Substitutions in a minibinder against a bacterial XRE family regulator

The target is a putative transcriptional regulator of the XRE family, from bacteria.

Target sequence: MSNQRPPSELFQERLKAARELRKWSQGDLASQAGMPPSSIAHFESGSRKPSFDTLRRLANALEVTTDYLLGRVDDPSLAEAADPLFRDVSKLTGHDRALAKDFLKMLADRNK

Starting binder: SYSDAEILKGAKNLLKELKYSSKKNAIIILKEVIKVSKDLIKAVKKKYPKGDPKRIERVKLFNQVIKLMEKELAKQ

The two are predicted to dock like this:
């Protein structure tokens, strides 16, 4: 019988992933969400859990849903709408979405 | 970082995979790749002056990708 992953582990992973997708430092995210930089470090390490208000601030800053950060959905729909490189592929699902995102990331990497 | 050859191989592999996609989804993917490639050309031109070898190489690469996608899009 398999165990479900704890919500706190998924939150840590998704918070960091969403921040890194935007290429923000922890300080950048802290500034956007209106909180101290040390708070982001604590949330990403798992040493502190956010209140609902804090979770809402993080989701708004990252332009994702709270459901995405909490692991209730797999698709950060608002984040993809905010990233111009991925906007139109957000309507794709499954293999087609992965195919498009993988190649678009290759293209974008060439310019870095 | 990927080489030009790797990116062109990736483009050709994408086109092979699109034969397993619906016509609607293939069109979405092709148009998005063209749009992003054109945006990358604009970014390259902002970053590098005219005559810079990196600008010439990257604009050429992204135009090659656009050409491949436009050719396939016309078949849809």
């Amino acid at each position: 019988m398999s165990n479900q992953r704890p919500p706190s582990e998924l939150f840590q992973e998704r918070l960091k992933a969403a921040r890194e997708l935007r290429k923000w430092s922890q300080g950048d995210l802290a500034s956007q969400a209106g909180m101290p930089p040390s708070s982001i470090a604590h949330f990403e390490s798992g040493s502190r859990k956010p209140s609902f208000d804090t979770l809402r601030r993080l989701a708004n800053a990252l332009e994702v849903t709270t459901d995405y950060l909490l692991g209730r959905v797999d698709d950060p729909s608002l984040a993809e709408a905010a990233d111009p490189l991925f906007r139109d592929v957000s309507k794709l699902t499954g293999h087609d979405r992965a195919l498009a995102k993988d190649f678009l990331k290759m293209l974008a990497d060439r310019n870095k | 970082s990927y080489s030009d050859a790797e990116i062109l191989k990736g483009a050709k592999n994408l086109l092979k995979e699109l034969k397993y996609s619906s016509k609607k989804n293939a069109i979405i993917i092709l148009k998005e790749v063209i749009k992003v490639s054109k945006d990358l050309i604009k970014a390259v031109k902002k970053k590098y002056p005219k005559g810079d070898p990196k600008r010439i190489e990257r604009v050429k690469l992204f135009n090659q990708v656009i050409k491949l996608m436009e050719k396939e899009l016309a078949k849809q």

All structures and binding outcomes here come from a prediction model, not from measurements.

The first design changes the binder's K to R at position 35, and predicted affinity is about the same. In helix 2, K35 forms a salt bridge with target D88, whereas the arginine hydrogen bonds to the backbone of target P84 and L85. One polar interaction seems to stand in for another. The starting sequence remains the baseline, which is replaced only when a design improves on it.

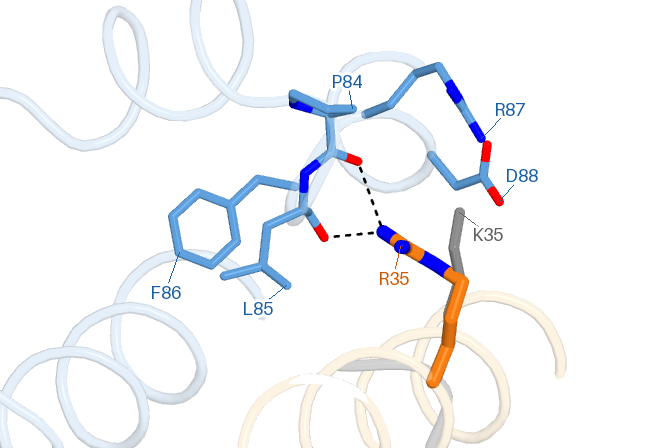
K to R at position 35 near target P84, L85 and D88, with the old side chain gray, the new one orange and target residues blue. In every panel, a dashed line is a polar contact in that particular model; the text goes by what most predictions agree on, which may be fewer bonds.

Y to K at position 20 is predicted to be harmless. Neither side chain at this helix 1 position keeps steady contact with the target, which probably explains the tolerance. Binder Y2 loses a backbone hydrogen bond to target D109 at no evident cost.

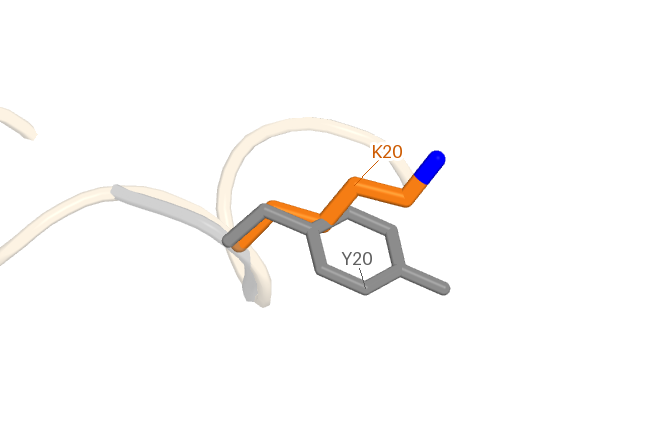
Y to K at position 20, with the old binder overlaid on the new pose and no target residue close enough to draw.

With D to W at position 4, L to E at position 14 and K to Q at position 47, predicted affinity falls sharply, and the binder cannot be placed reliably. In the baseline, D4 pairs with target R110, L14 rests against target L99 and F103, and K47 only grazes the target's C-terminus. Losing a salt bridge and putting a carboxylate against a hydrophobic patch are both plausible causes, but their effects cannot be separated.

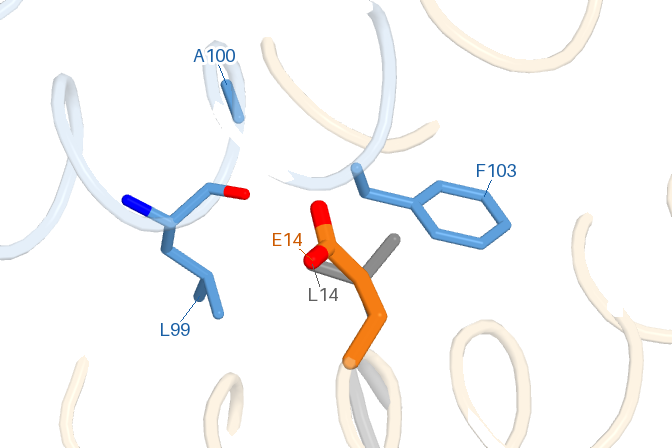
L to E at position 14, beside target L99, A100 and F103.

L to V at position 61, in helix 3, leaves predicted affinity essentially unchanged. The leucine lies against target R110, and the shorter valine no longer reaches it, while binder R58 picks up a hydrogen bond to that residue's backbone. The leucine contact looks dispensable.

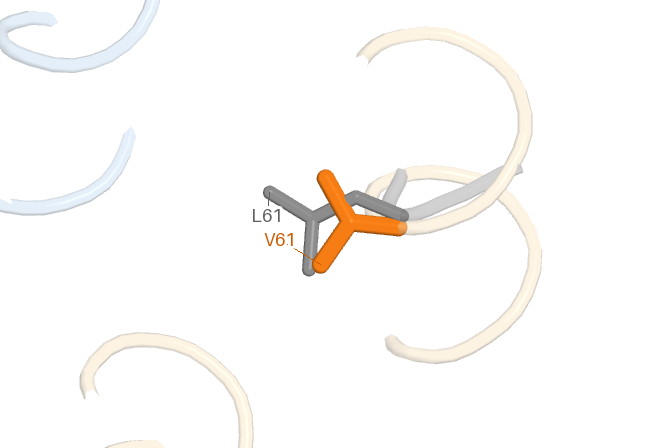
L to V at position 61, with the old binder overlaid on the new pose and no target residue near enough to show.

The next design combines I to A at position 7, L to E at position 40 and E to N at position 57. It is predicted to be very harmful, and no dependable complex emerges. I7 normally covers target M106 and R110, L40 meets target L107, A108 and N111, and E57 forms a salt bridge with R110. The design shrinks one hydrophobic side chain, charges another and removes an ion pair, all along the same target helix. Any of these could contribute.

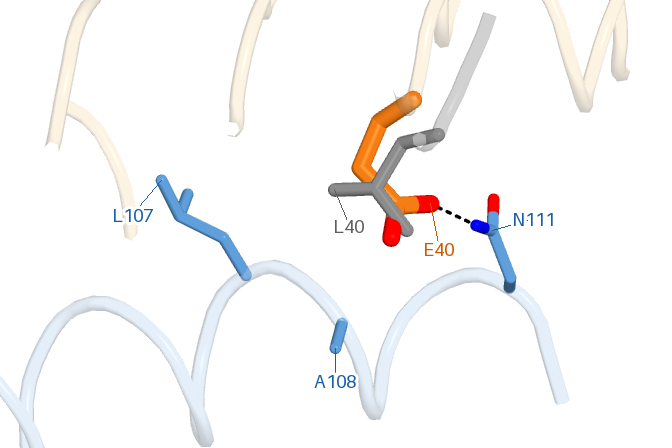
L to E at position 40, beside target L107, A108 and N111.

Predicted affinity is lower with S to N at position 21. The serine, in the loop between helices 1 and 2, hydrogen bonds to target D96. Asparagine could also donate a hydrogen bond, and its different reach may suit the loop poorly, but the variant's pose is too uncertain for contacts to explain the result.

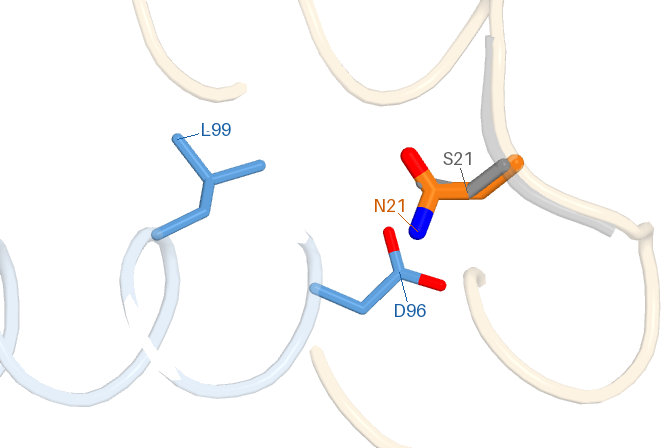
S to N at position 21 near target D96 and L99, with the variant overlaid on the earlier pose.

E to A at position 32 is expected to help. The glutamate in helix 2 lies against target D88 and V89, which brings two negative charges close together. Alanine removes that pairing and touches target L85 instead. Binder I28 now contacts target D88, and binder L18 reaches target L99. Relief of charge repulsion is the likely reason, perhaps allowing a snugger fit. This design becomes the baseline.

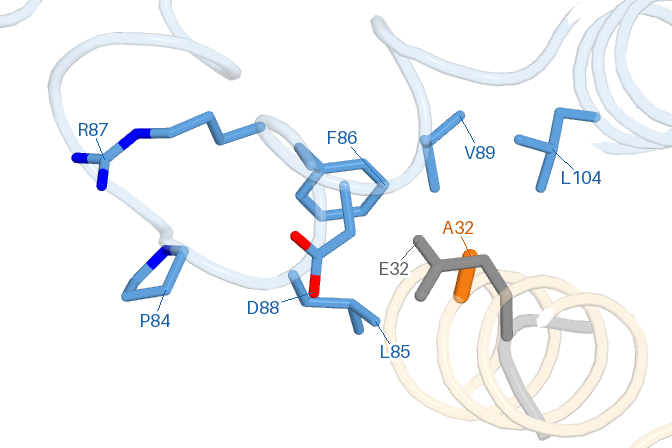
E to A at position 32, among target L85, D88, V89 and L104.

Combining G to A at position 10, Y to H at position 20 and A to E at position 32 is expected to hurt. A10 gains contact with target F103 and M106, which glycine scarcely offered, and H20 gives up a marginal contact with target H95. E32 again puts its charge beside target D88. That reversal is the leading suspect, since the opposite substitution was favorable alone, although the other two may play a part. The baseline keeps A32.

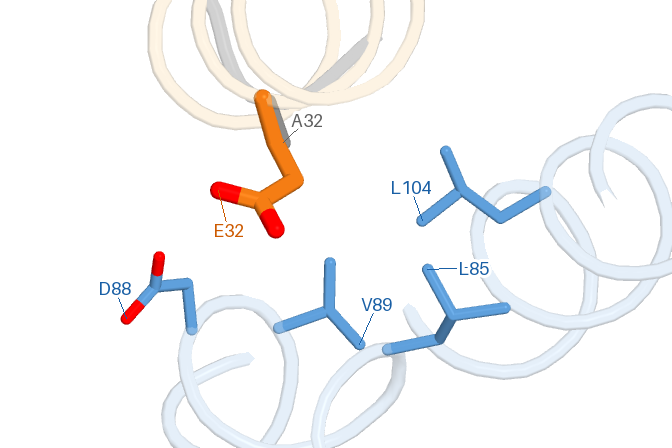
A to E at position 32 near target L85, D88 and V89, with the old binder overlaid on the new pose.

L to D at position 61 makes little difference to predicted affinity. Aspartate turns the nonpolar contact with target R110 into a salt bridge. Binder D4 and E57 already offer that arginine acidic partners, so another may add little. Together with the valine result, this suggests a permissive position.

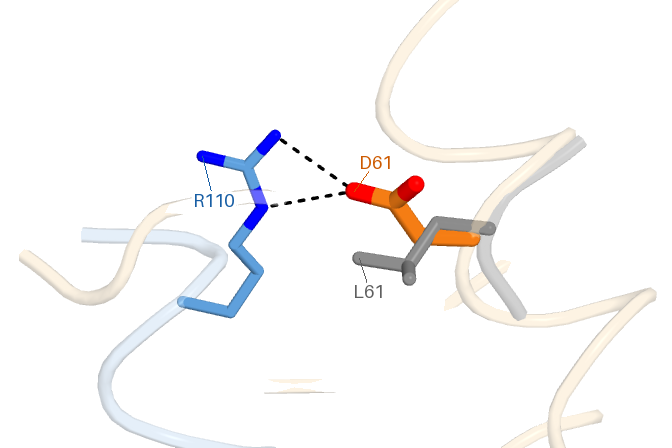
L to D at position 61, next to target R110.

Predicted affinity holds steady with F to W at position 62. Both aromatic side chains extend from helix 3 to target L107 and R110. There appears to be room for the larger ring, but it finds no new partner.

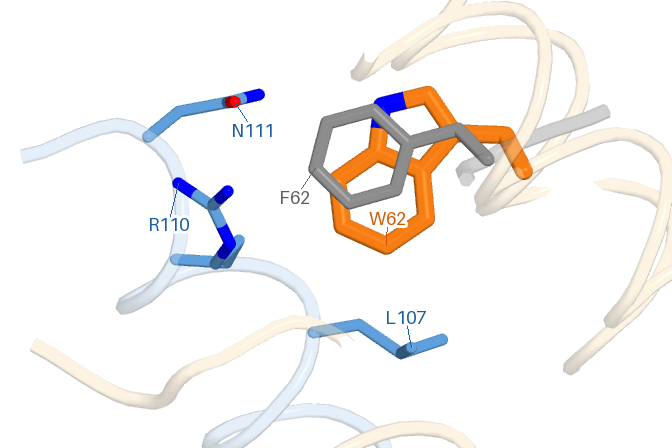
F to W at position 62, near target L107, R110 and N111.

L to F at position 14, S to V at position 21 and L to F at position 40 are together predicted to be harmless. F14 keeps the contacts with target L99 and F103, and F40 those with target L107, A108 and N111. V21 touches target D96 without the serine's hydrogen bond, and binder E17 loses its bond to target H95. Larger hydrophobic residues seem to fit at 14 and 40, though gains and losses could be cancelling. None of these substitutions enters the baseline here.

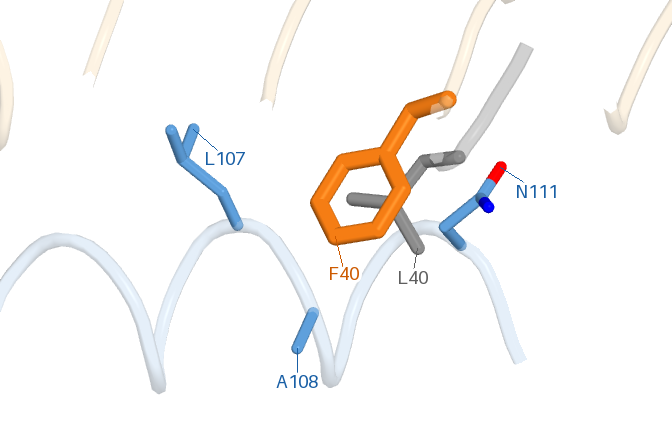
L to F at position 40, against target L107, A108 and N111.

For E to D at position 17, predicted affinity hardly moves. The shorter acid on helix 1 still touches target L99 but loses the hydrogen bond to target H95. That bond is probably worth little, as is common where water competes for polar groups.

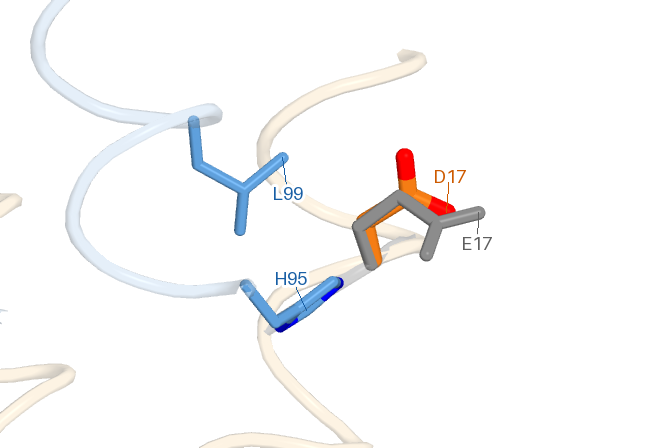
E to D at position 17, beside target H95 and L99.

S to K at position 37 is expected neither to help nor to hurt. The serine in helix 2 only brushes target L107, and the lysine finds no lasting partner. Binder L40 and K47 gain hydrogen bonds to target N111 while contacts at L18, N25 and I28 drop away, with no net effect.

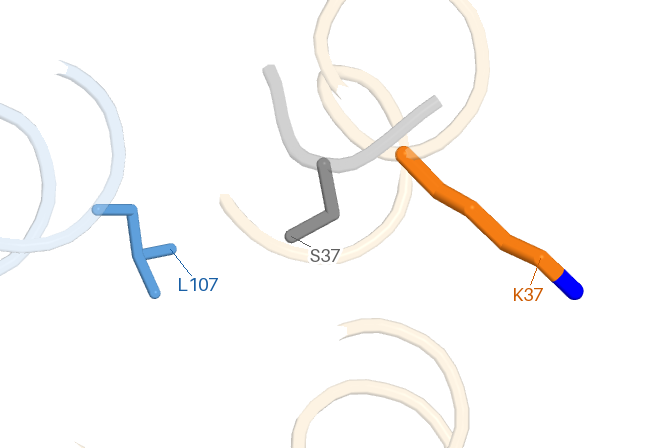
S to K at position 37, near target L107.

With I to V at position 7, V to W at position 33 and R to Y at position 58, predicted affinity is much lower, and the binder's placement becomes unreliable. In the baseline, I7 contacts target M106 and R110, V33 sits against target F103, and R58 lies near the like charge of R110. Tryptophan may be too bulky for the space beside F103, and valine may cover M106 less well. Whatever removing the positive charge offers, it does not rescue the combination, and no single culprit can be named.

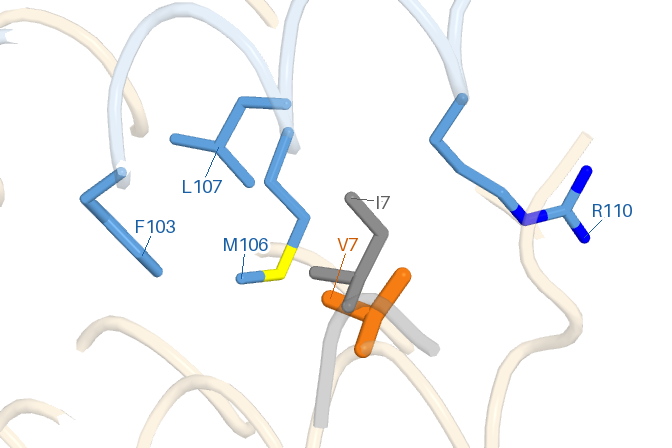
I to V at position 7, near target F103, M106, L107 and R110.

I to E at position 28 leaves predicted affinity level. The isoleucine in helix 2 touches target D88, V89 and L92, while the glutamate retains only a faint contact with L92. Unlike E32, it is not held close to D88, which may be why an acid is tolerated here.

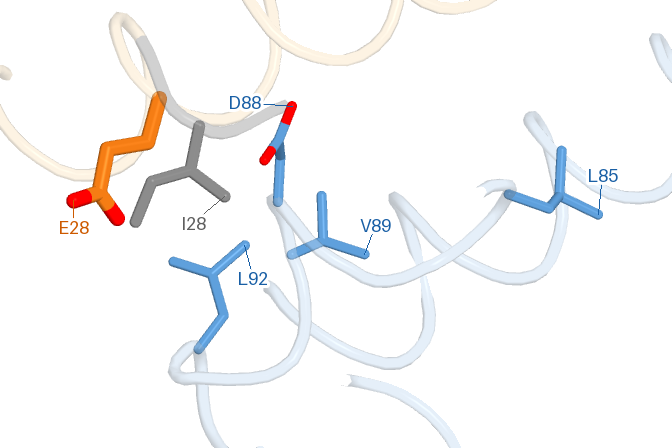
I to E at position 28, near target D88, V89 and L92.

V to T at position 65 is predicted to be harmless. Threonine has nearly the same branched shape as valine and keeps the contact from helix 3 to target F103. Preserving the shape seems to be enough, despite the added hydroxyl.

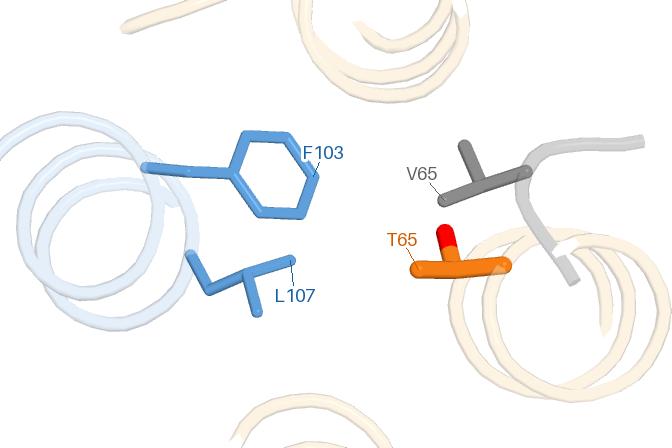
V to T at position 65, beside target F103 and L107.

Predicted affinity is about the same with K to D at position 35. In the current baseline, the lysine lies along target L85 and F86 and forms a salt bridge with target D83. Aspartate loses these contacts and sits near the negative charge of target D88. That looks unfavorable, so the contacts do not explain the outcome, but the salt bridge appears not to be essential.

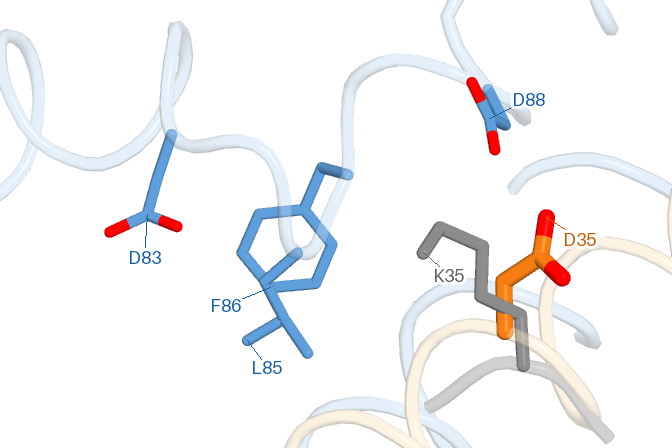
K to D at position 35, near target D83, L85, F86 and D88.

K to R at position 35, now alongside A32, makes predicted affinity rise. Arginine keeps the salt bridge with target D83 and the contacts with target L85 and F86. Its broad guanidinium group may suit this acidic stretch better, though the contacts are too similar to show why. The same substitution was neutral when the binder had E32, so its value seems to depend on that neighbor one helical turn away. R35 joins A32 in the baseline.

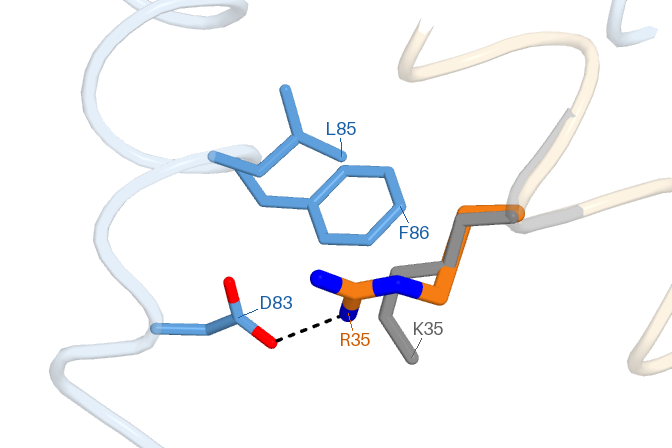
K to R at position 35, against target D83, L85 and F86.

With E to K at position 17, S to I at position 21 and L to F at position 40, predicted affinity is higher. K17 keeps the contact with target L99 but not the hydrogen bond to target H95. I21 rests against target D96 instead of hydrogen bonding to it. F40 touches target A108 as well as L107 and N111, which the leucine reached in this baseline. More nonpolar coverage may be the reason, but no substitution can take the credit alone, and F40 also appeared in an earlier, neutral combination. All three are carried forward.

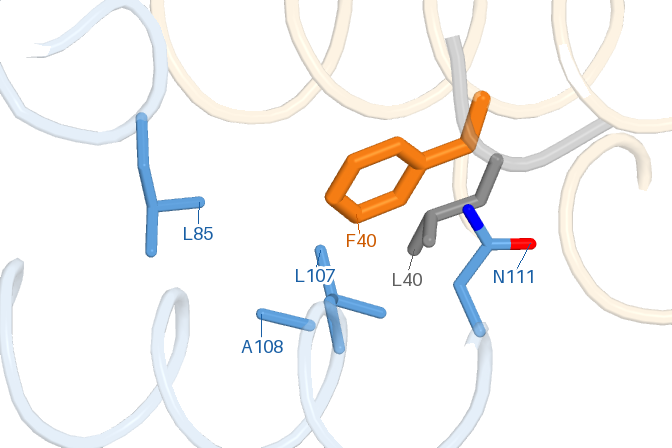
L to F at position 40, with target L85, L107, A108 and N111.

That design is the best overall. It differs from the start by K17, I21, A32, R35 and F40, its modelled interface is confident, and its predicted affinity is much higher.

Final binder: SYSDAEILKGAKNLLKKLKYISKKNAIIILKAVIRVSKDFIKAVKKKYPKGDPKRIERVKLFNQVIKLMEKELAKQ

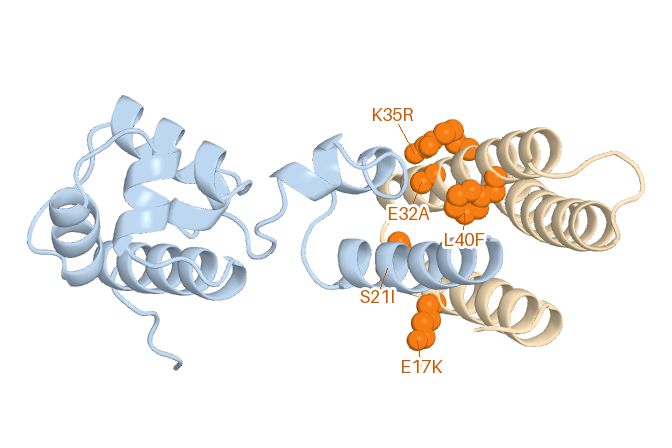
The whole final complex, with the target pale blue, the binder pale orange and side chains that differ from the start as orange spheres.

For this target, the predictions favor a hydrophobic surface that covers its C-terminal region. Binder A11, L14, V33 and V65 surround target F103, I7 covers M106, I29 meets L92 and A100, V36 meets L85 and L104, and F40 and F62 share L107. Aromatic residues are accommodated at 14, 40 and 62. Charges at 14 or 40, a smaller residue at 7 and tryptophan at 33 are best avoided, with the caveat that each was seen only within a strongly unfavorable combination.

Near the target's acidic D83 and D88, the predictions favor a small neutral side chain at 32 instead of glutamate, paired with arginine at 35. Around target R110, the favored designs retain binder D4 and E57, although neither was tested alone. Near target D96, they keep the hydrogen bond from binder N25, and position 21 accepts serine or, in the combinations tried, a branched hydrophobic residue, while asparagine is predicted to hurt. Positions 17, 20, 28, 37 and 61 look more forgiving, and a new polar contact around the margins does not by itself mean higher predicted affinity.